Designing a minibinder against endoribonuclease YbeY

The target is endoribonuclease YbeY from Alphaproteobacteria.

Target sequence: MIDIEVEDPAWTAALPDAEALVRAAAKAALASEGAGGEGVTLLLADDAAVRELNARFRGKDSATNVLSFPAPPNPERHLGDVALACGVCAREAAEQGKPLAHHLQHLVVHGVLHLLGYDHMREDEAEAMEGLERDILAGLGVPDPYAVSEGEHD

Starting binder: SEEYEKKVIEFLEELKSYISEVEDEEIKAEFEKIYNDILSRYENNEVVTLPLYFARMQKALRRWRAQ

This is the structural model for those sequences.
Amino acid sequence: MIDIEVEDPAWTAALPDAEALVRAAAKAALASEGAGGEGVTLLLADDAAVRELNARFRGKDSATNVLSFPAPPNPERHLGDVALACGVCAREAAEQGKPLAHHLQHLVVHGVLHLLGYDHMREDEAEAMEGLERDILAGLGVPDPYAVSEGEHD
Amino acid sequence: SEEYEKKVIEFLEELKSYISEVEDEEIKAEFEKIYNDILSRYENNEVVTLPLYFARMQKALRRWRAQ
Repeated sequence: MIDIEVEDPAWTAALPDAEALVRAAAKAALASEGAGGEGVTLLLADDAAVRELNARFRGKDSATNVLSFPAPPNPERHLGDVALACGVCAREAAEQGKPLAHHLQHLVVHGVLHLLGYDHMREDEAEAMEGLERDILAGLGVPDPYAVSEGEHD
Repeated sequence: SEEYEKKVIEFLEELKSYISEVEDEEIKAEFEKIYNDILSRYENNEVVTLPLYFARMQKALRRWRAQ
């Protein structure tokens, strides 16, 4: 079951269909990994809420765009929770010249893959996770978020 | 002892402290709603979505501190 909580109305002010976009991205990520029966909670939050979550649960006091919180084993098959920071995500989308909708769906896929055990601390792990993100996002009609710009400027 | 259960218990105690301090009835009711939702899930062995409840508590705290 995919539960979506809009804690910051700035999300729906910027993206009236934010809940539908998030649900489609989470569903695609779960289905791609054979985890369609698992549950996740997506929290569409403000920057302060995500910063506080990072401090409370990670011991870090830094801005971040997305956090994943794995749940302990449970009979409900809940994988965990993903929180997204509206202001950070909007600034990143603007800086990268992409629609906020595309950036949102990328970060949801990214966050759900973390709940499924993917990581990108090492380069080989990052390449595998990024490849999977590209494939899932292509199915949603979202351009490759990791497109290589080398050779495109010659 | 489990790290998750410790976090749930600590969060309930934090909410209880705020409920005892706040005078504004609307803000108190917001803290009480969060507290009761968490407690009900915990007592029924249901998963507690701590990030969601934490975000709700933080929003109520922000309103309280603005008074």

All structures and effects on binding described here are a prediction model's best guesses, not measurements.

The first mutant is E14Q/P51K. Binder E14 forms a salt bridge with target R56, and P51, in the binder's third helix, rests against target F69 and D81. Computed binding drops sharply from that of the starting design. The binder can no longer be placed reliably, perhaps because lysine fits poorly in proline's place, though the loss of E14's charge may also matter.

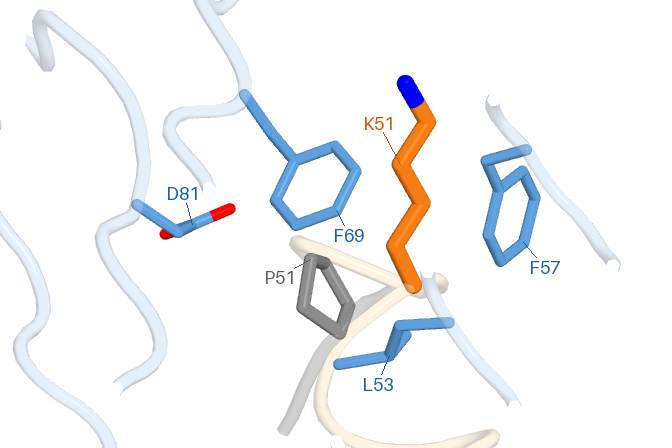
P51K near target L53, F57, F69 and D81, with the old side chain gray, the new one orange and target residues blue. These views use one predicted model apiece and draw its polar contacts as dashes; some don't hold up in repeat predictions, and the text doesn't count them.

T49R changes a binder loop residue that touches target D81. It is predicted to stabilize the complex and gives the best design so far. The longer, positive side chain probably helps by reaching new partners: it pairs with target D3, hydrogen-bonds to T41 and lies against H78.

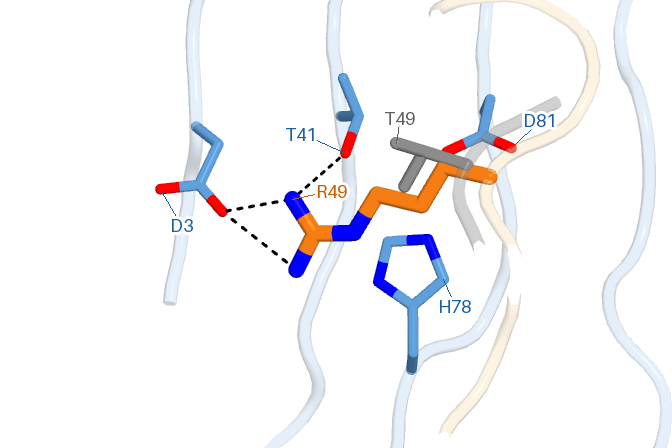
T49R among target D3, T41, H78 and D81.

V47K/R49Y replaces that arginine along with loop residue V47, which touches target N74 and H78 and makes a backbone hydrogen bond to E76. Predicted binding is far weaker. No reliable arrangement of the complex emerges to show which mutation is responsible.

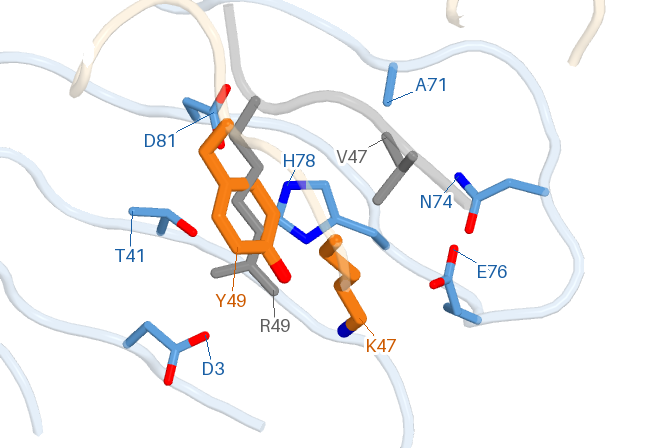
V47K/R49Y near target D3, T41, N74, E76 and H78.

R49Y/Q58L repeats the tyrosine and changes Q58, which meets target E52 from the third helix. Computed binding holds level, and neither mutation is kept. Y49 retains only the contact with target H78, while L58 touches target A49 and E52. Tyrosine thus seems tolerable, which casts suspicion on V47K in the previous mutant.

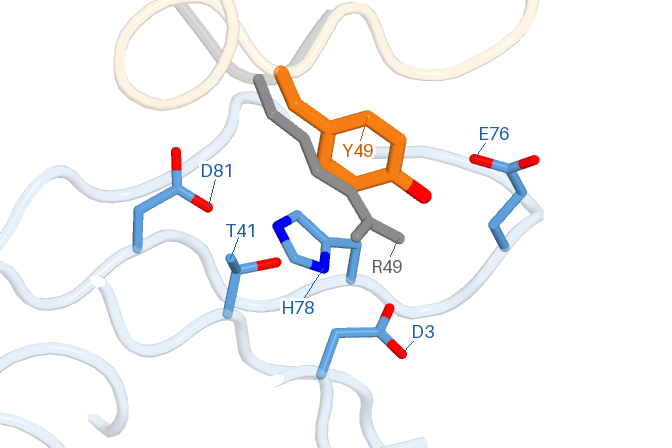
R49Y beside target D3, T41 and H78.

R41K/R62Y alters two helical arginines: R41 pairs with target E76, and R62 with target D46 and E52. Predicted binding is about the same, and the arginines stay. Neither new residue makes a lasting target contact, so these salt bridges appear dispensable, perhaps because water competes for the charges.

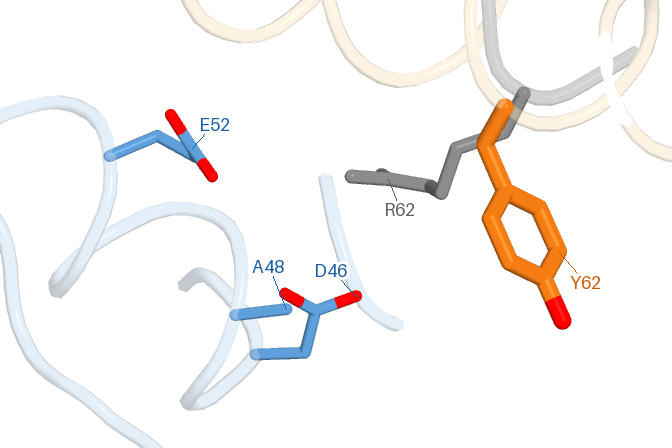
R62Y near target D46, A48 and E52.

In the binder's loop, E46K/V47H changes E46, which grazes target E76, and V47, which sits against target N74 and H78. The mutant is expected to be a stronger binder, and both mutations are carried forward. H47 keeps valine's contacts and adds target A71 and P72. Its broader ring may fit this target loop better, and removing a negative charge near target E76 may also help.

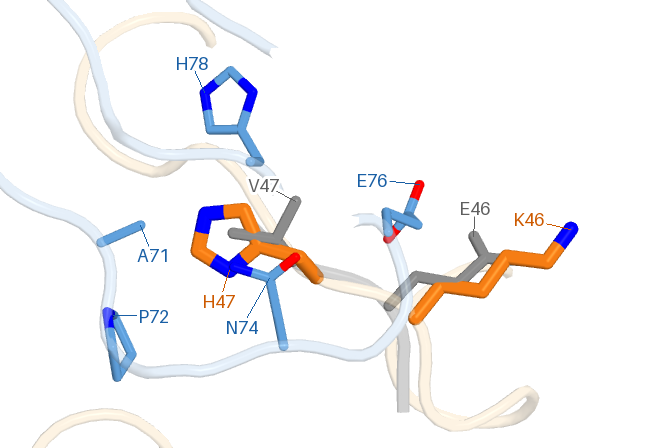
E46K/V47H against target A71, P72, N74, E76 and H78.

Q58M replaces a glutamine that hydrogen-bonds to target E52. Computed binding hardly differs from that of the best design so far, which is retained. Methionine still lies against E52, suggesting that the hydrogen bond contributes little.

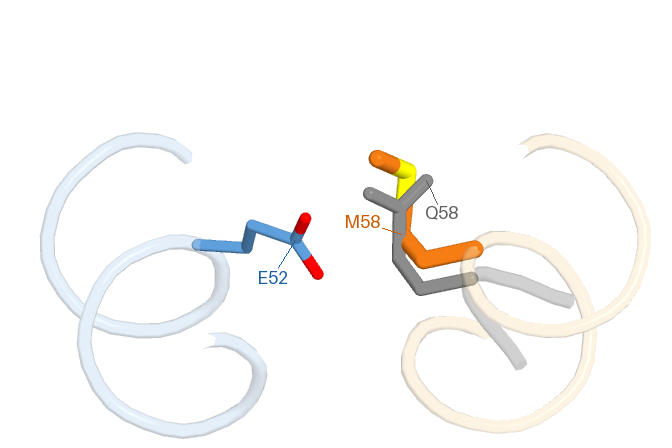
Q58M beside target E52.

K7Q changes a first-helix lysine with no consistent target contact. Predicted binding is essentially unchanged, so K7 remains. The glutamine only brushes target F57, probably too lightly to matter.

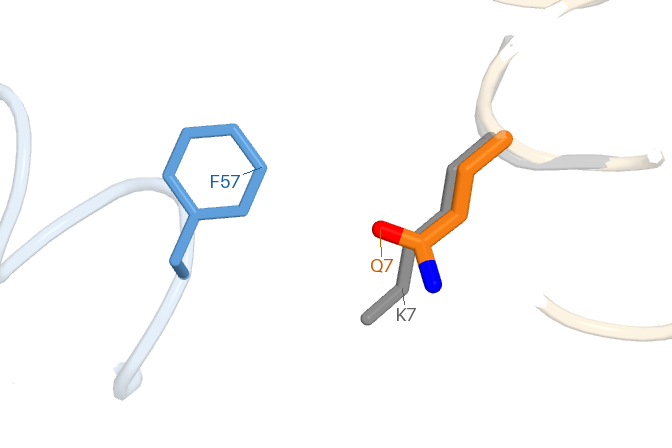
K7Q near target F57.

R41Y/L52H changes the partner of target E76 and a third-helix leucine lying against target E5 and L43. The pair is predicted to destabilize the complex greatly. Y41 and H52 hydrogen-bond to target E76 and E5, respectively, but the L43 contact disappears, as does binder R56's salt bridge to E5. The new polar contacts may be poor compensation for lost packing and charge pairing.

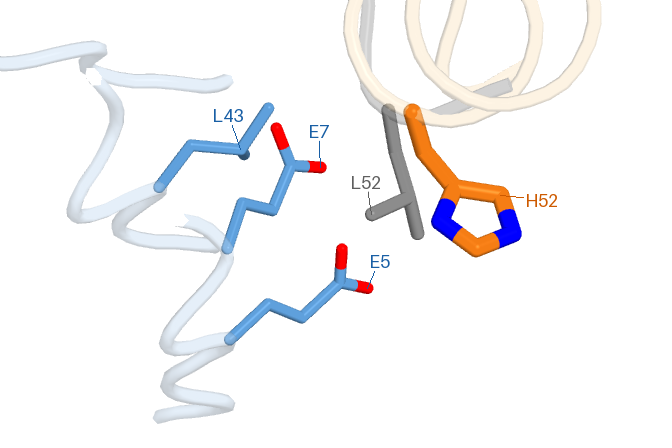
L52H among target E5, E7 and L43.

K7Q/P51H combines the earlier glutamine with a change to the proline on target F69 and D81. Computed binding goes down. Q7 touches target F57, and H51 adds contacts with target L53 and F57 and a hydrogen bond to D81. Since K7Q alone is neutral, P51H is the likely cause; proline's compact, rigid shape may matter more than extra contacts.

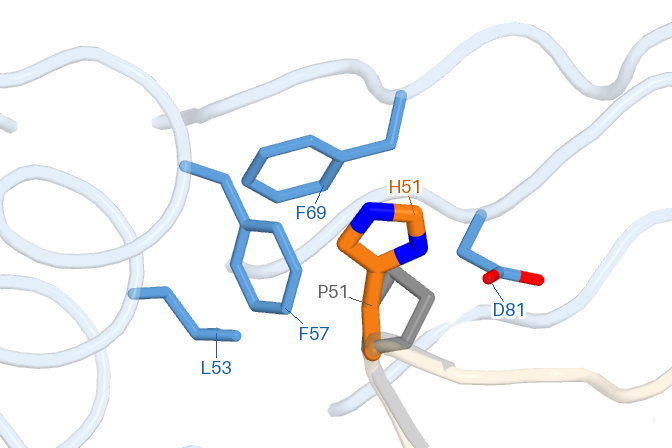
P51H among target L53, F57, F69 and D81.

L52F/R56I replaces the leucine on target E5 and L43 and the third-helix arginine paired with E5. A much weaker binder is expected. F52 touches E5 but not L43, I56 cannot form a salt bridge, and the contacts of the binder's loop shift. A poorly fitting ring, the missing charge or both could be responsible.

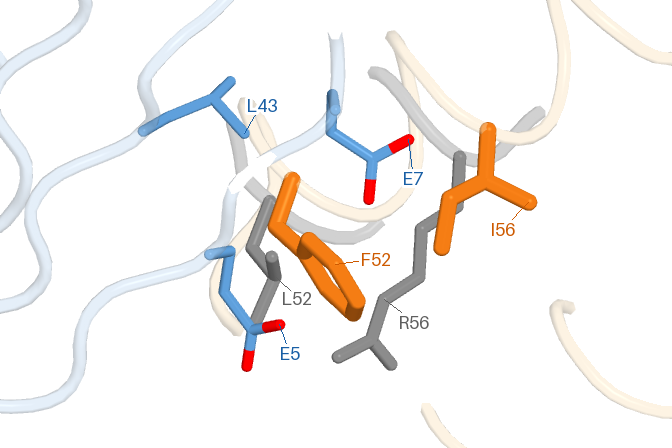
L52F/R56I near target E5, E7 and L43.

Y4R/R56Y changes first-helix Y4, which rests on target P72, and the same arginine partner of target E5. Predicted binding is much weaker. R4 still touches P72, and Y56 hydrogen-bonds to E5. A neutral hydrogen bond may be no substitute for this salt bridge, although Y4R could share the blame.

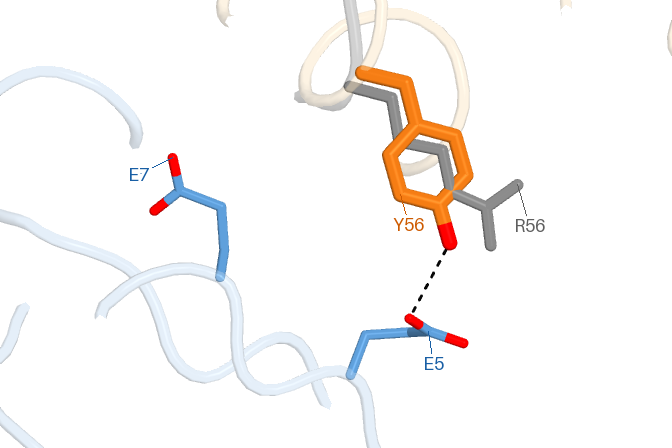
R56Y beside target E5 and E7.

E14M/R62W replaces the glutamate paired with target R56 and the arginine paired with target D46 and E52. Computed binding falls steeply. M14 merely skims target R56, and W62 finds no stable partner. Because an earlier mutant tolerates losing R62, E14M is the likelier cause, but a penalty from bulky tryptophan cannot be excluded.

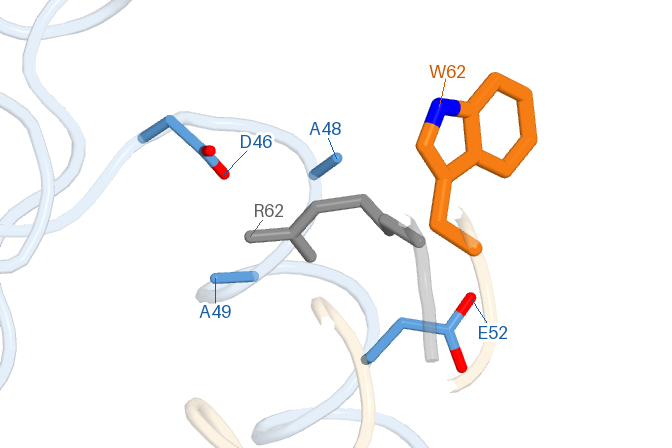
R62W near target D46, A48, A49 and E52.

N45G removes a binder loop side chain that only grazes target P75. The predicted stability of the complex stays about level, and the mutation is set aside. Glycine makes similarly faint contact, so the side chain probably adds little.

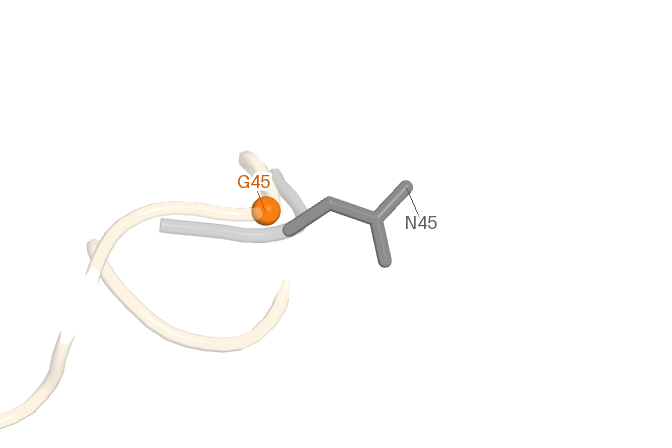
N45G in the binder's loop.

K46V/Q58M changes the lysine that brushes target E76 and the glutamine bonded to target E52. Computed binding scarcely moves, leaving the best design so far in place. V46 remains peripheral and M58 touches E52. Binder R41 loses its salt bridge to E76, again suggesting that this pairing is optional.

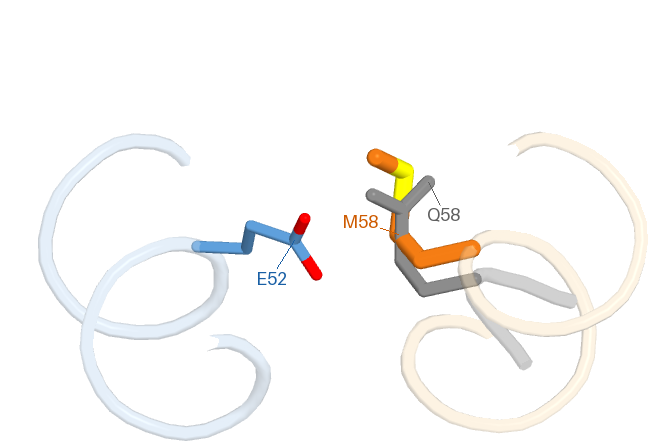
Q58M next to target E52.

M57F/Q58M alters the same glutamine and its helical neighbor M57, which lightly touches target R56. Predicted binding is stronger, and both mutations are kept. M58 lies against target E52, while binder F57 has no persistent target contact. Q58M alone is neutral, which points to phenylalanine or the combination. The contacts do not explain the gain, though the ring might improve packing within the binder.

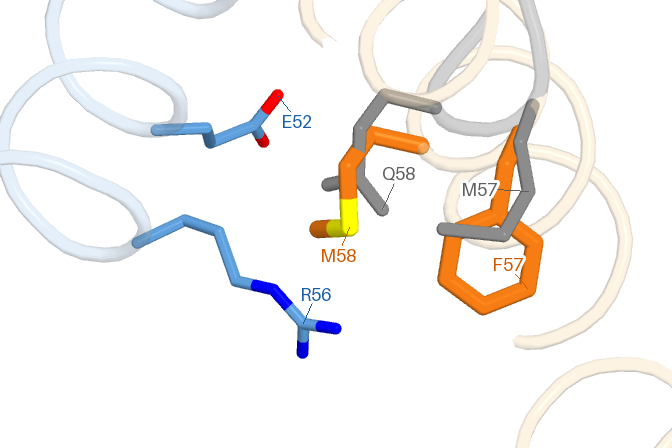
M57F/Q58M near target E52 and R56.

F11L/N45G changes two marginal residues, first-helix F11 near target R56 and loop N45 near target P75. Computed binding goes up, making this the best design so far. Both positions remain marginal, but binder K7 now meets target F57, L52 reaches target E7, and R49 leaves target H78 and gains a salt bridge to E5. Given N45G's earlier neutrality, F11L may be subtly reseating the binder, though it is not tested alone.

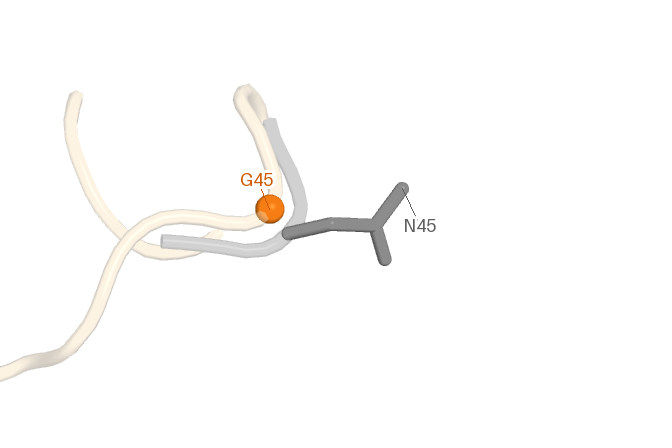
The binder's loop at N45G.

F54R replaces a third-helix ring nestled against target E52, L53, R56 and F57. It is predicted to destabilize the complex severely. Arginine keeps only the L53 and R56 contacts and puts a positive charge beside target R56. Lost aromatic packing and charge repulsion are the likely reasons.

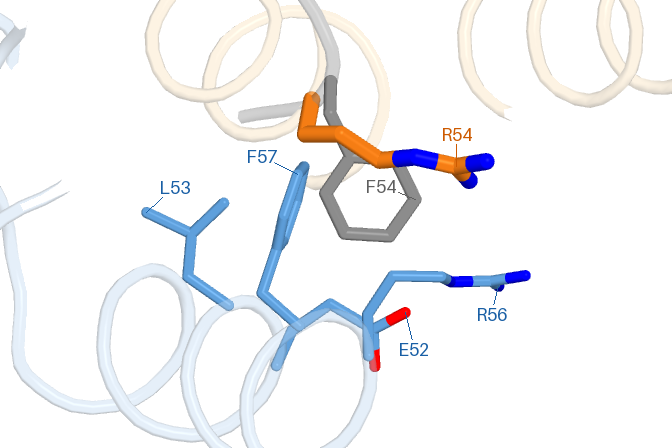
F54R against target E52, L53, R56 and F57.

The best design overall carries F11L/N45G/E46K/V47H/T49R/M57F/Q58M and is expected to be a far stronger binder than the starting design.

Final binder: SEEYEKKVIELLEELKSYISEVEDEEIKAEFEKIYNDILSRYENGKHVRLPLYFARFMKALRRWRAQ

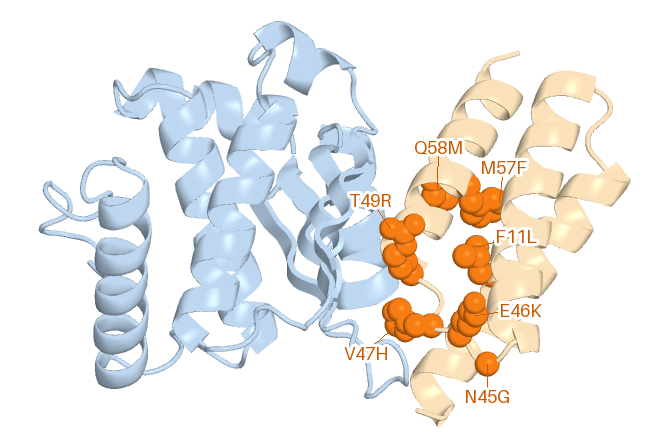
The final complex, with the target pale blue, the binder pale orange and side chains that differ from the start as orange spheres.

The predictions favor a binder with a nonpolar center on its third helix: aromatic F54 against target L53, R56 and F57, compact P51 against target F69 and D81, and leucine at 52 beside target E5. Around this center they favor complementary charges, with binder R49 and R56 facing the acidic target stretch of D3, E5 and E7, and binder E14 facing target R56. Histidine at 47 suits the target loop around N74 and H78. The evidence for binder positions 14, 47, 52 and 56 comes from double mutants and is less certain.

Binder positions 41, 45, 46 and 58 appear more forgiving, while L11 and F57 may help indirectly. The predictions argue against positive charge at 54 and probably lysine at 47, against larger polar residues at 51 or rings at 52, and against neutralizing binder E14 or R56, even when a replacement offers a new hydrogen bond.